Engineer: The target is phenazine biosynthesis protein PhzF from Actinomycetes.
Target sequence: MRRSLRFSQVDVFAPHAWMGNPVAVVHDADELDDVTLAALARWTNLSETTFLLRPTTEEADYRLRIFTPAGELPFAGHPTLGSAHAWLAAGGTVKGDSIVQECGIGLVPVKPACYSPQ
Starting nanobody, our first template, numbered sequentially: QVQLVESGGGLVQAGGSLRLSCVVSGSDISGNIVGWYRQAPGKQRELVAAILSKGIELYVDSVKGRFTISKDNAKKTVYLQMNSLKPEDTADYFCNLKSLEPPGPGVWGQGTQVTVSS

In silico complex, binder last:
Amino acid sequence: MRRSLRFSQVDVFAPHAWMGNPVAVVHDADELDDVTLAALARWTNLSETTFLLRPTTEEADYRLRIFTPAGELPFAGHPTLGSAHAWLAAGGTVKGDSIVQECGIGLVPVKPACYSPQ
Amino acid sequence: QVQLVESGGGLVQAGGSLRLSCVVSGSDISGNIVGWYRQAPGKQRELVAAILSKGIELYVDSVKGRFTISKDNAKKTVYLQMNSLKPEDTADYFCNLKSLEPPGPGVWGQGTQVTVSS
Repeated sequence: MRRSLRFSQVDVFAPHAWMGNPVAVVHDADELDDVTLAALARWTNLSETTFLLRPTTEEADYRLRIFTPAGELPFAGHPTLGSAHAWLAAGGTVKGDSIVQECGIGLVPVKPACYSPQ
Repeated sequence: QVQLVESGGGLVQAGGSLRLSCVVSGSDISGNIVGWYRQAPGKQRELVAAILSKGIELYVDSVKGRFTISKDNAKKTVYLQMNSLKPEDTADYFCNLKSLEPPGPGVWGQGTQVTVSS
């Protein structure tokens, strides 16, 4: 029945619009296959497109996959900040003292106050 | 040669509805991402909605629940049903088709103007 997904574009602050590097974030992306993830990253044509997924461990608040138009990255700071922002804005509830992101390099703690776009 | 032609724009009062159509010639749409973008005067073009090859729909937050994207593969047509229109939806609306494989820059239509009066 459910066939629609939320898409967010998060502008990480820059002094000028042409220097901004927005991150596209696709929420609840668990049913998308790898070909589709890569194609969406090319379709957005942003530096990074990320996919929020259910975590595989209770230690994480969400799982994140990060794509460039050229391929997947196991981790990148700018997309991590943008994705954490989008996740909170969509109603994400942090389990502990900070967000715990599950990604290609393992579990990464993200403090919203330290990484939130200003 | 692939061409996209948008239609269905016009002037409508706030709260009203419009249905946009994007007819694709020179390609089928079943294996591609087709999406709608919009551009208001003085602003950058932004994503509105997209439909993937398996019929999964993506929406930005500002239109989710009000707009519905759909397609008819036999007619090579993508639709955007726009309900509960607001003045901030005023823009030129463009459709875009991008291949999943092989990847490419995509093809744009020429656009159709939507004006929502208060």

Analyst: Nothing here comes from the bench: the structures and every effect on binding are computed by a model.

Engineer: Start with Y59S in CDR2. Y59 rests against the target's S4, while its backbone pairs with target L5 and F7. What does serine do?

Analyst: Predicted binding is weaker, so the template stands. S59 keeps the backbone pairing but loses the side-chain contact with S4. The likely reason is size: serine is too small to replace the tyrosine's contact.

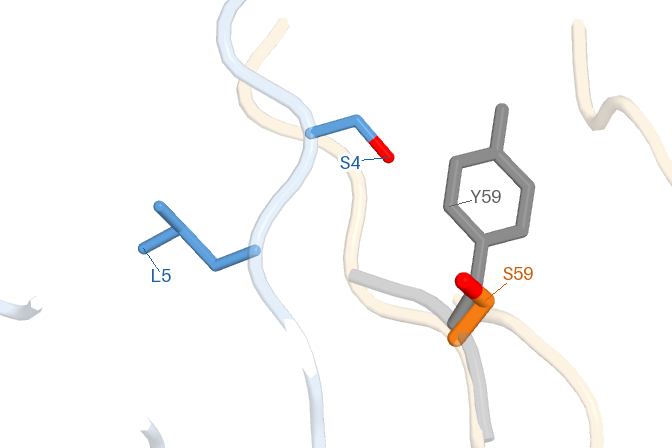
Close-up of Y59S beside target S4 and L5, with the old side chain gray, the new one orange and the target's residues blue. Each close-up shows one of several predicted models, with close polar atoms joined by dashes; the description keeps to bonds found in a majority of the models.

Engineer: Next, E101I in CDR3. E101 has no steady contact with the target. Does a greasy side chain change anything?

Analyst: Predicted affinity is about the same, and the template is kept. I101 finds no steady contact either, which probably explains the flat result.

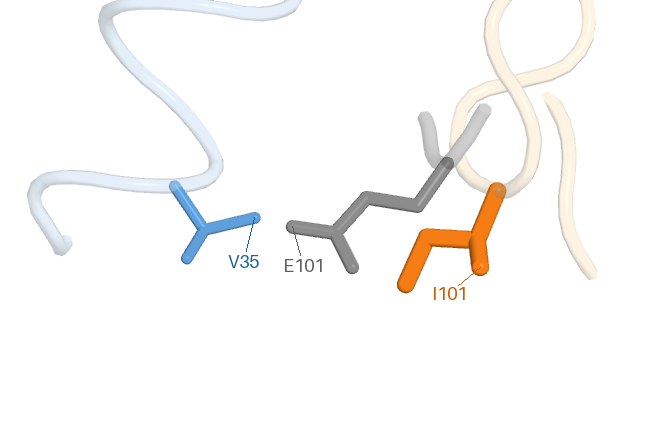
Close-up of E101I, with target V35 drawn.

Engineer: What about L58F in CDR2? L58 sits against target L5 and L40, so both side chains are hydrophobic.

Analyst: The modelled interaction gets weaker, and the template doesn't change. The model can't place F58 reliably, so its contacts are unknown. The bulkier ring may simply fit less well than leucine.

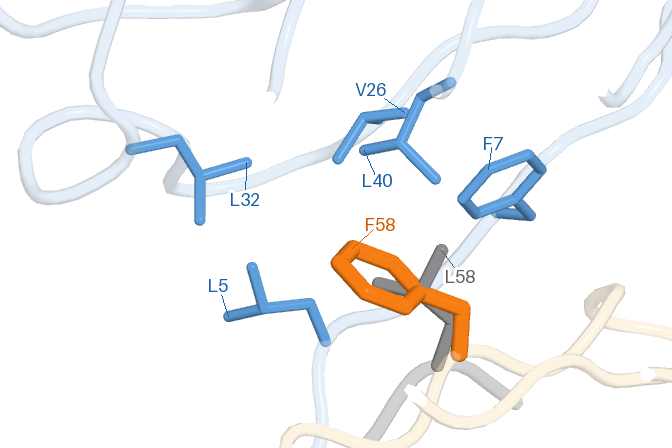
Close-up of L58F near target L5, F7, V26, L32 and L40.

Engineer: Now G35I in CDR1. G35 makes only slight contact with target W43. Is there something to gain from a larger side chain?

Analyst: There is no real change in predicted binding, so G35 stays. I35 does lie against W43, but the binder's I33 loses target A39 and L40, and its Y37 loses W43. The new contact is probably offset by those losses.

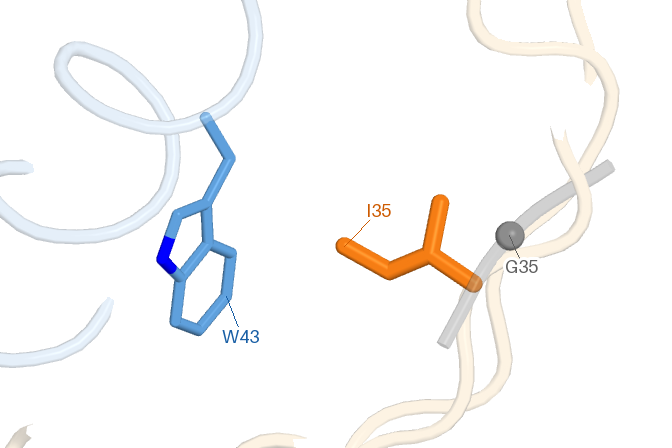
Close-up of G35I beside target W43.

Engineer: Then E57L in CDR2. E57 touches target S4, and its backbone pairs with target R3 and L5.

Analyst: That brings a predicted loss, and the mutant is dropped. L57 has no dependable modelled position. This edge of the target carries arginines, so giving up an acidic side chain is a plausible cause.

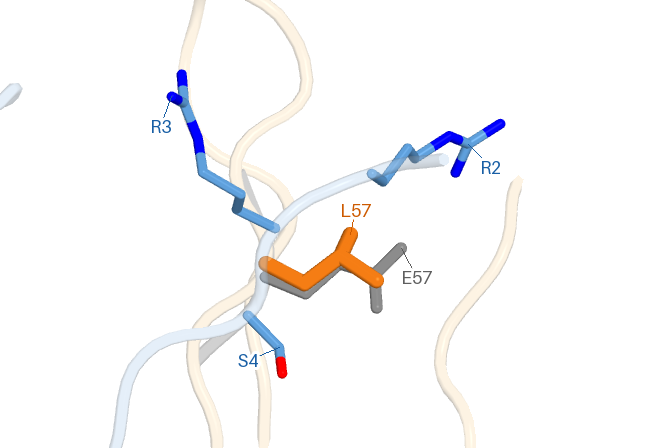
Close-up of E57L near target R2, R3 and S4.

Engineer: And I33R in CDR1? I33 lies against target A39, L40 and W43.

Analyst: Predicted binding is much weaker, and I33 remains in the template. The model gives no trustworthy placement for R33. A charged side chain is probably a poor match for such a largely hydrophobic patch.

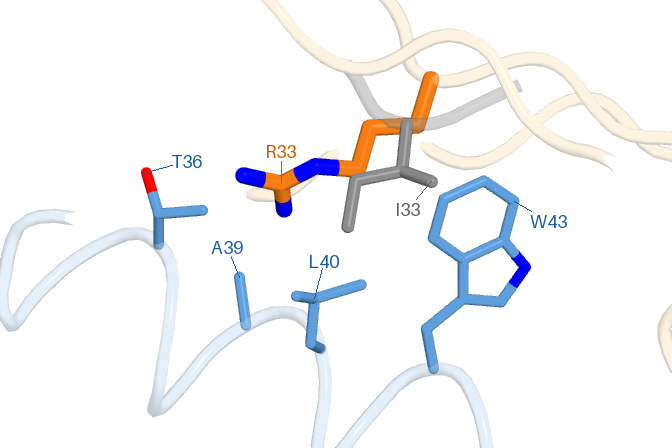
Close-up of I33R near target T36, A39, L40 and W43.

Engineer: The next mutant has two replacements, E57Y in CDR2 and N96V in CDR3. E57 has the contacts you described with S4, R3 and L5; N96 only grazes target W43.

Analyst: Predicted affinity is lower, so neither is carried forward. Neither new side chain is placed with confidence. Loss of the acid at 57 would fit the E57L result, but the share due to N96V can't be separated.

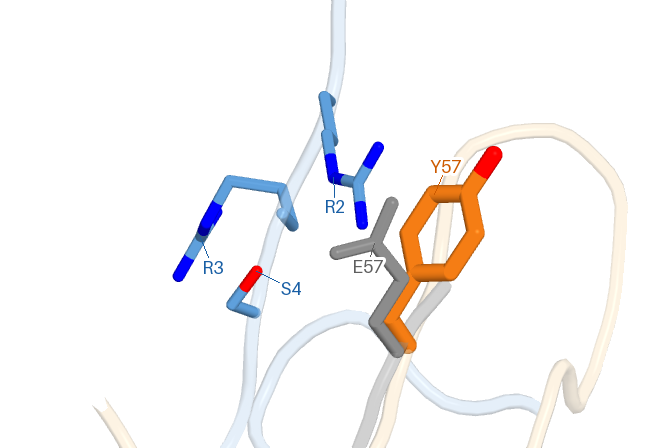
Close-up of E57Y near target R2, R3 and S4.

Engineer: Try K98Q in CDR3. K98's side chain hydrogen-bonds to the backbone of target W43 and also lies against that residue.

Analyst: Here the modelled interaction gets stronger, and K98Q joins the template. Q98 gives up that hydrogen bond but touches A39, R42 and W43 of the target. Removing a positive charge close to target R42 may help.

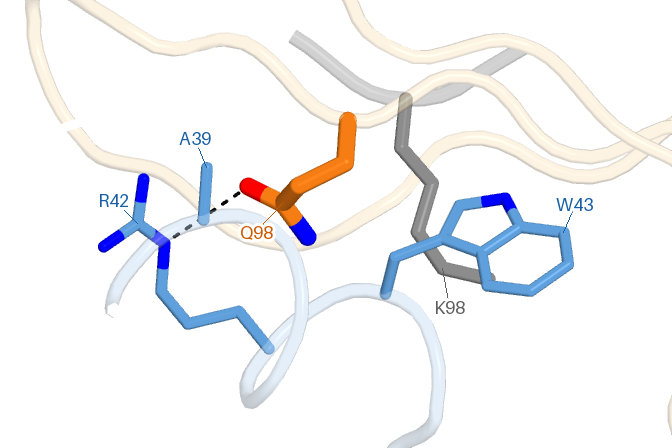
Close-up of K98Q near target A39, R42 and W43.

Engineer: On that new template, take S30N in CDR1 with N96T in CDR3. S30 has no steady target contact. N96 now touches target W43 and hydrogen-bonds to it through both side chain and backbone.

Analyst: The pair gives a predicted gain, and both replacements are kept. N30 still touches nothing steadily; T96 retains the contact and a hydrogen bond with W43, but not the backbone one. These contacts don't explain the improvement, and the two replacements weren't tested apart.

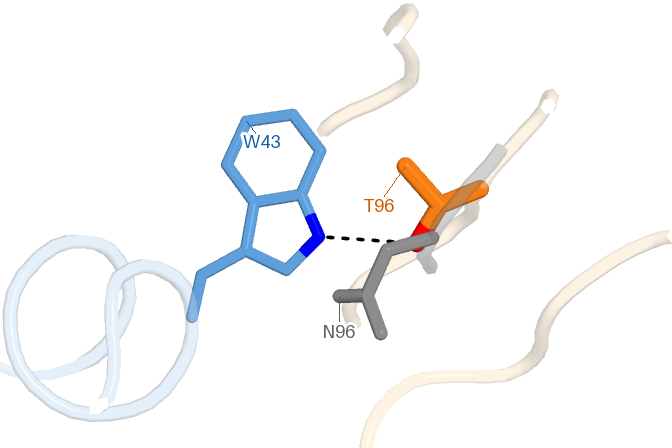
Close-up of N96T beside target W43.

Engineer: Now L100K in CDR3. L100 sits on target V35, and its backbone hydrogen-bonds to target R42. Can lysine hold that spot?

Analyst: It can, with predicted binding essentially level, though the template keeps leucine. K100 touches V35, T36 and A39 and hydrogen-bonds to T36, but the backbone bond to R42 disappears, as does a salt bridge between the binder's K54 and target D33. Gains and losses plausibly cancel.

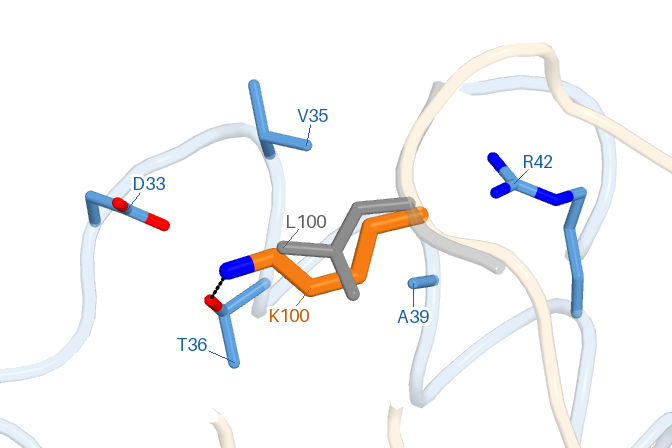
Close-up of L100K near target D33, V35, T36, A39 and R42.

Engineer: Two neighbors in CDR2 next: L52Y and S53I. L52 contacts target L32 and L40, while S53 just brushes T36.

Analyst: The predicted loss is large, and the template is unchanged. Y52 moves to T36, with a hydrogen bond, and leaves both leucines; I53 has no steady contact. Losing the hydrophobic match at 52 is a likely factor, though S53I may contribute.

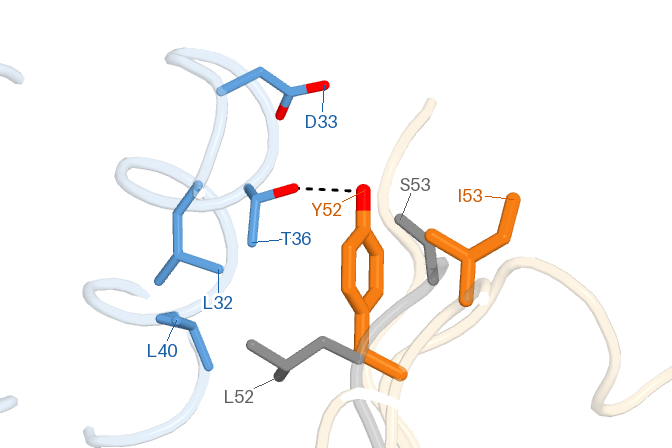
Close-up of L52Y and S53I near target L32, D33, T36 and L40.

Engineer: How about a small step, A50S in CDR2? A50 sits against target W43.

Analyst: Even so, predicted affinity drops, and alanine stays. S50 has only a faint contact with W43. Serine's polar hydroxyl is probably less at home against that aromatic ring.

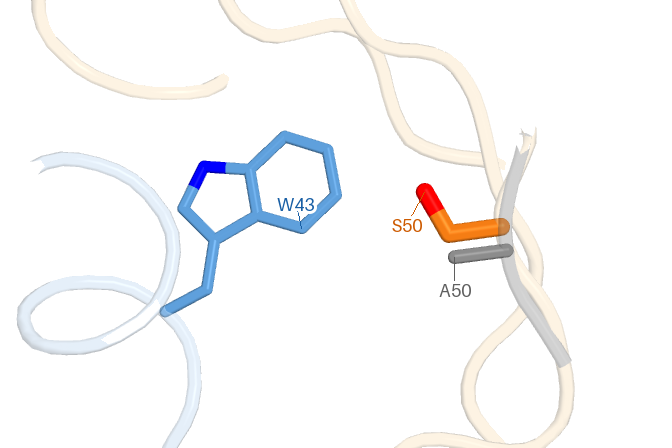
Close-up of A50S beside target W43.

Engineer: And A50E, at the same position and the same tryptophan contact?

Analyst: Predicted binding is far weaker, so this one is set aside too. The model offers no reliable position for E50. Glutamate is both larger and charged, and either property could be at odds with a place that holds alanine against W43.

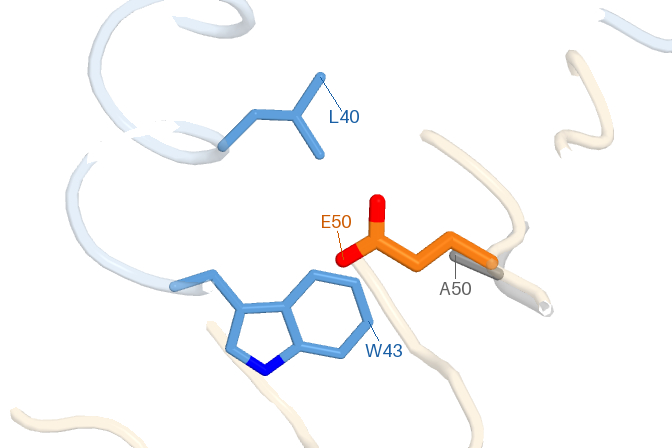
Close-up of A50E laid onto the earlier design's pose, with target L40 and W43 drawn.

Engineer: Consider V34L in CDR1 together with L52M in CDR2. V34 has slight contact with target W43; L52 touches L32 and L40.

Analyst: The modelled interaction is practically unchanged, and the template stays as it is. L34 has no steady contact, while M52 keeps both leucines and adds T36. Methionine is also hydrophobic, which may be why it is tolerated at 52.

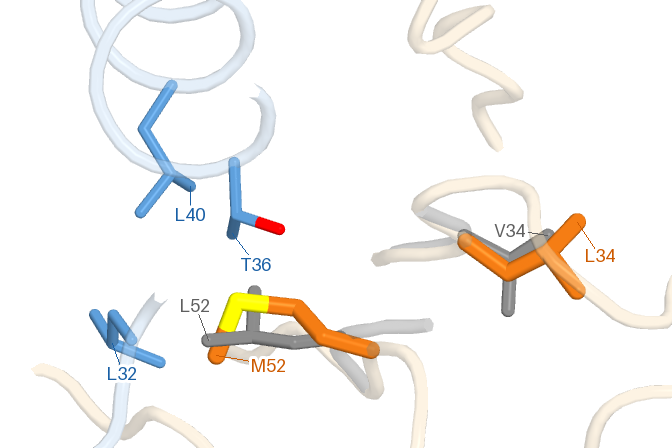
Close-up of L52M and V34L near target L32, T36 and L40.

Engineer: Another pair: I33V in CDR1 and I56Y in CDR2. I33 now contacts target L40 and W43; I56 contacts R3, L5 and E31.

Analyst: Predicted binding is weaker, so both isoleucines remain. V33 touches A39, L40 and W43, and Y56 adds L32 to the old set. On contacts alone this mutant looks no poorer, so the cause is unclear, as is which replacement is responsible.

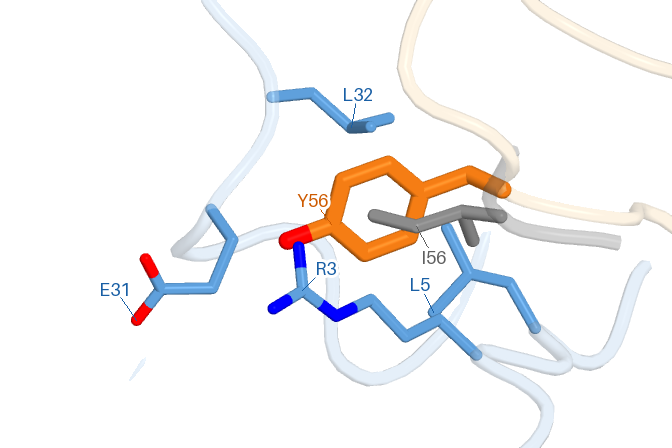
Close-up of I56Y near target R3, L5, E31 and L32.

Engineer: Next, E57T in CDR2 with Q98V in CDR3. In this template E57 forms a salt bridge with target R2, touches S4 and pairs through its backbone with R3 and L5. Q98 touches A39 and W43.

Analyst: A predicted loss again, and neither is adopted. T57 keeps the backbone pairing and hydrogen-bonds to S4, but the salt bridge is gone; V98 keeps both of its contacts. The missing charge at 57 is the likelier reason, though Q98V isn't cleared.

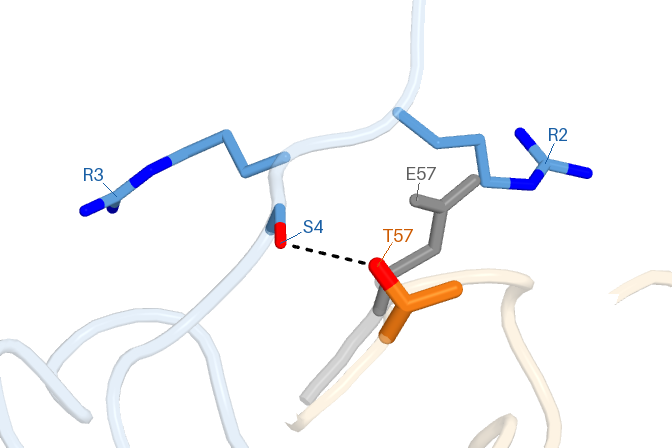
Close-up of E57T near target R2, R3 and S4.

Engineer: Back to position 59 with Y59R. The tyrosine touches S4 and pairs through its backbone with target L5 and F7. Arginine would sit near the target's own R6.

Analyst: Despite that, predicted affinity is higher, and Y59R enters the template. R59 keeps the backbone pairing, hydrogen-bonds to S4 and lies along R6. Its long, polar side chain probably gains enough there to outweigh the nearby like charge.

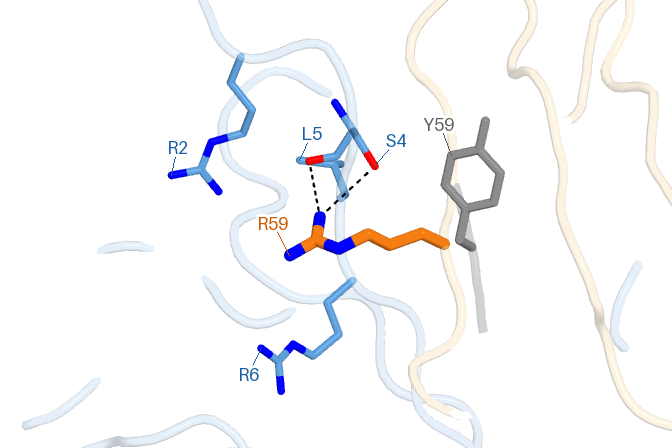
Close-up of Y59R near target R2, S4, L5 and R6.

Engineer: Now G55D in CDR2 along with L100K in CDR3. G55 scarcely meets target R3. L100 contacts V35 and A39, with its backbone hydrogen-bonded to R42.

Analyst: Predicted binding is stronger, and both replacements are carried forward. D55 pairs with R3 through its backbone; K100 touches V35 and T36, hydrogen-bonds to T36 and keeps the backbone bond to R42. An acid near the target's arginines may help. L100K alone was neutral on an earlier template, which hints at G55D without proving it.

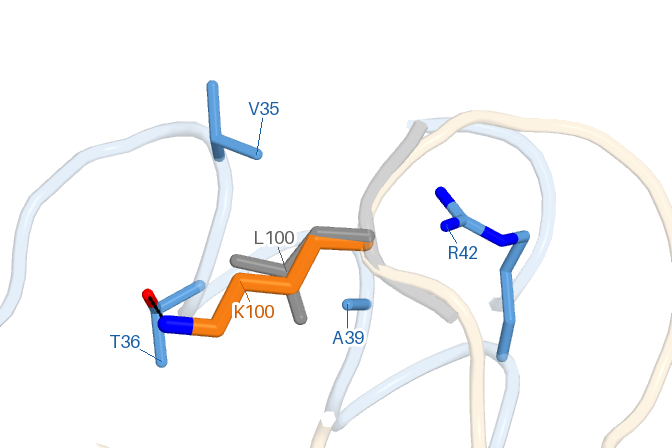
Close-up of L100K near target V35, T36, A39 and R42.

Engineer: So which design comes out on top?

Analyst: This last template, with S30N, G55D, Y59R, N96T, K98Q and L100K. Its predicted binding is far stronger than the starting design's.
Best design: QVQLVESGGGLVQAGGSLRLSCVVSGSDINGNIVGWYRQAPGKQRELVAAILSKDIELRVDSVKGRFTISKDNAKKTVYLQMNSLKPEDTADYFCTLQSKEPPGPGVWGQGTQVTVSS

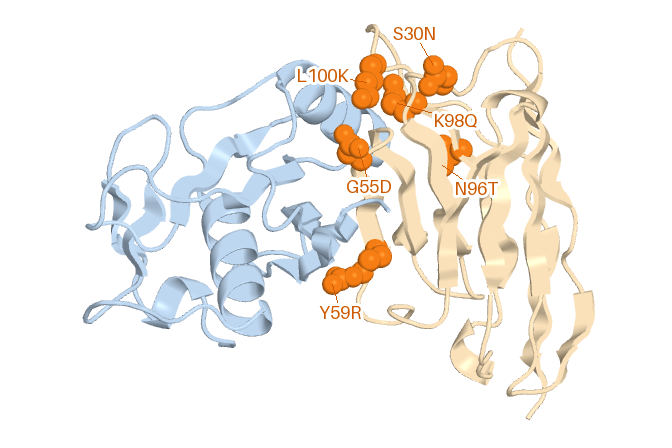
The whole complex, target pale blue and binder pale orange, with the side chains that differ from the start as orange spheres.

Engineer: What does this target want from a binder?

Analyst: The predictions favor a hydrophobic center facing target A39, L40 and W43. Position 33 does best with isoleucine and fares very badly with arginine; position 50 favors small, nonpolar alanine over serine or glutamate. Position 52 suits leucine, with methionine apparently tolerated, and leucine beats phenylalanine at 58.

Along the target's R2 to F7 edge, they favor backbone pairing plus suitable charge. Glutamate at 57 outdoes leucine, and the tyrosine and threonine mutants also lose, though each carried a second replacement. Position 59 wants a side chain that reaches: arginine over tyrosine, tyrosine over serine. Aspartate at 55 is promising but was only tried alongside L100K.

In CDR3, glutamine is favored over lysine at 98, near target R42. Position 100 accepts leucine or lysine, and threonine at 96 comes with a gain it shares with S30N.

What to avoid is charge against the hydrophobic center, loss of the acid at 57, and trust in contact counts alone: some mutants gain contacts without any predicted benefit.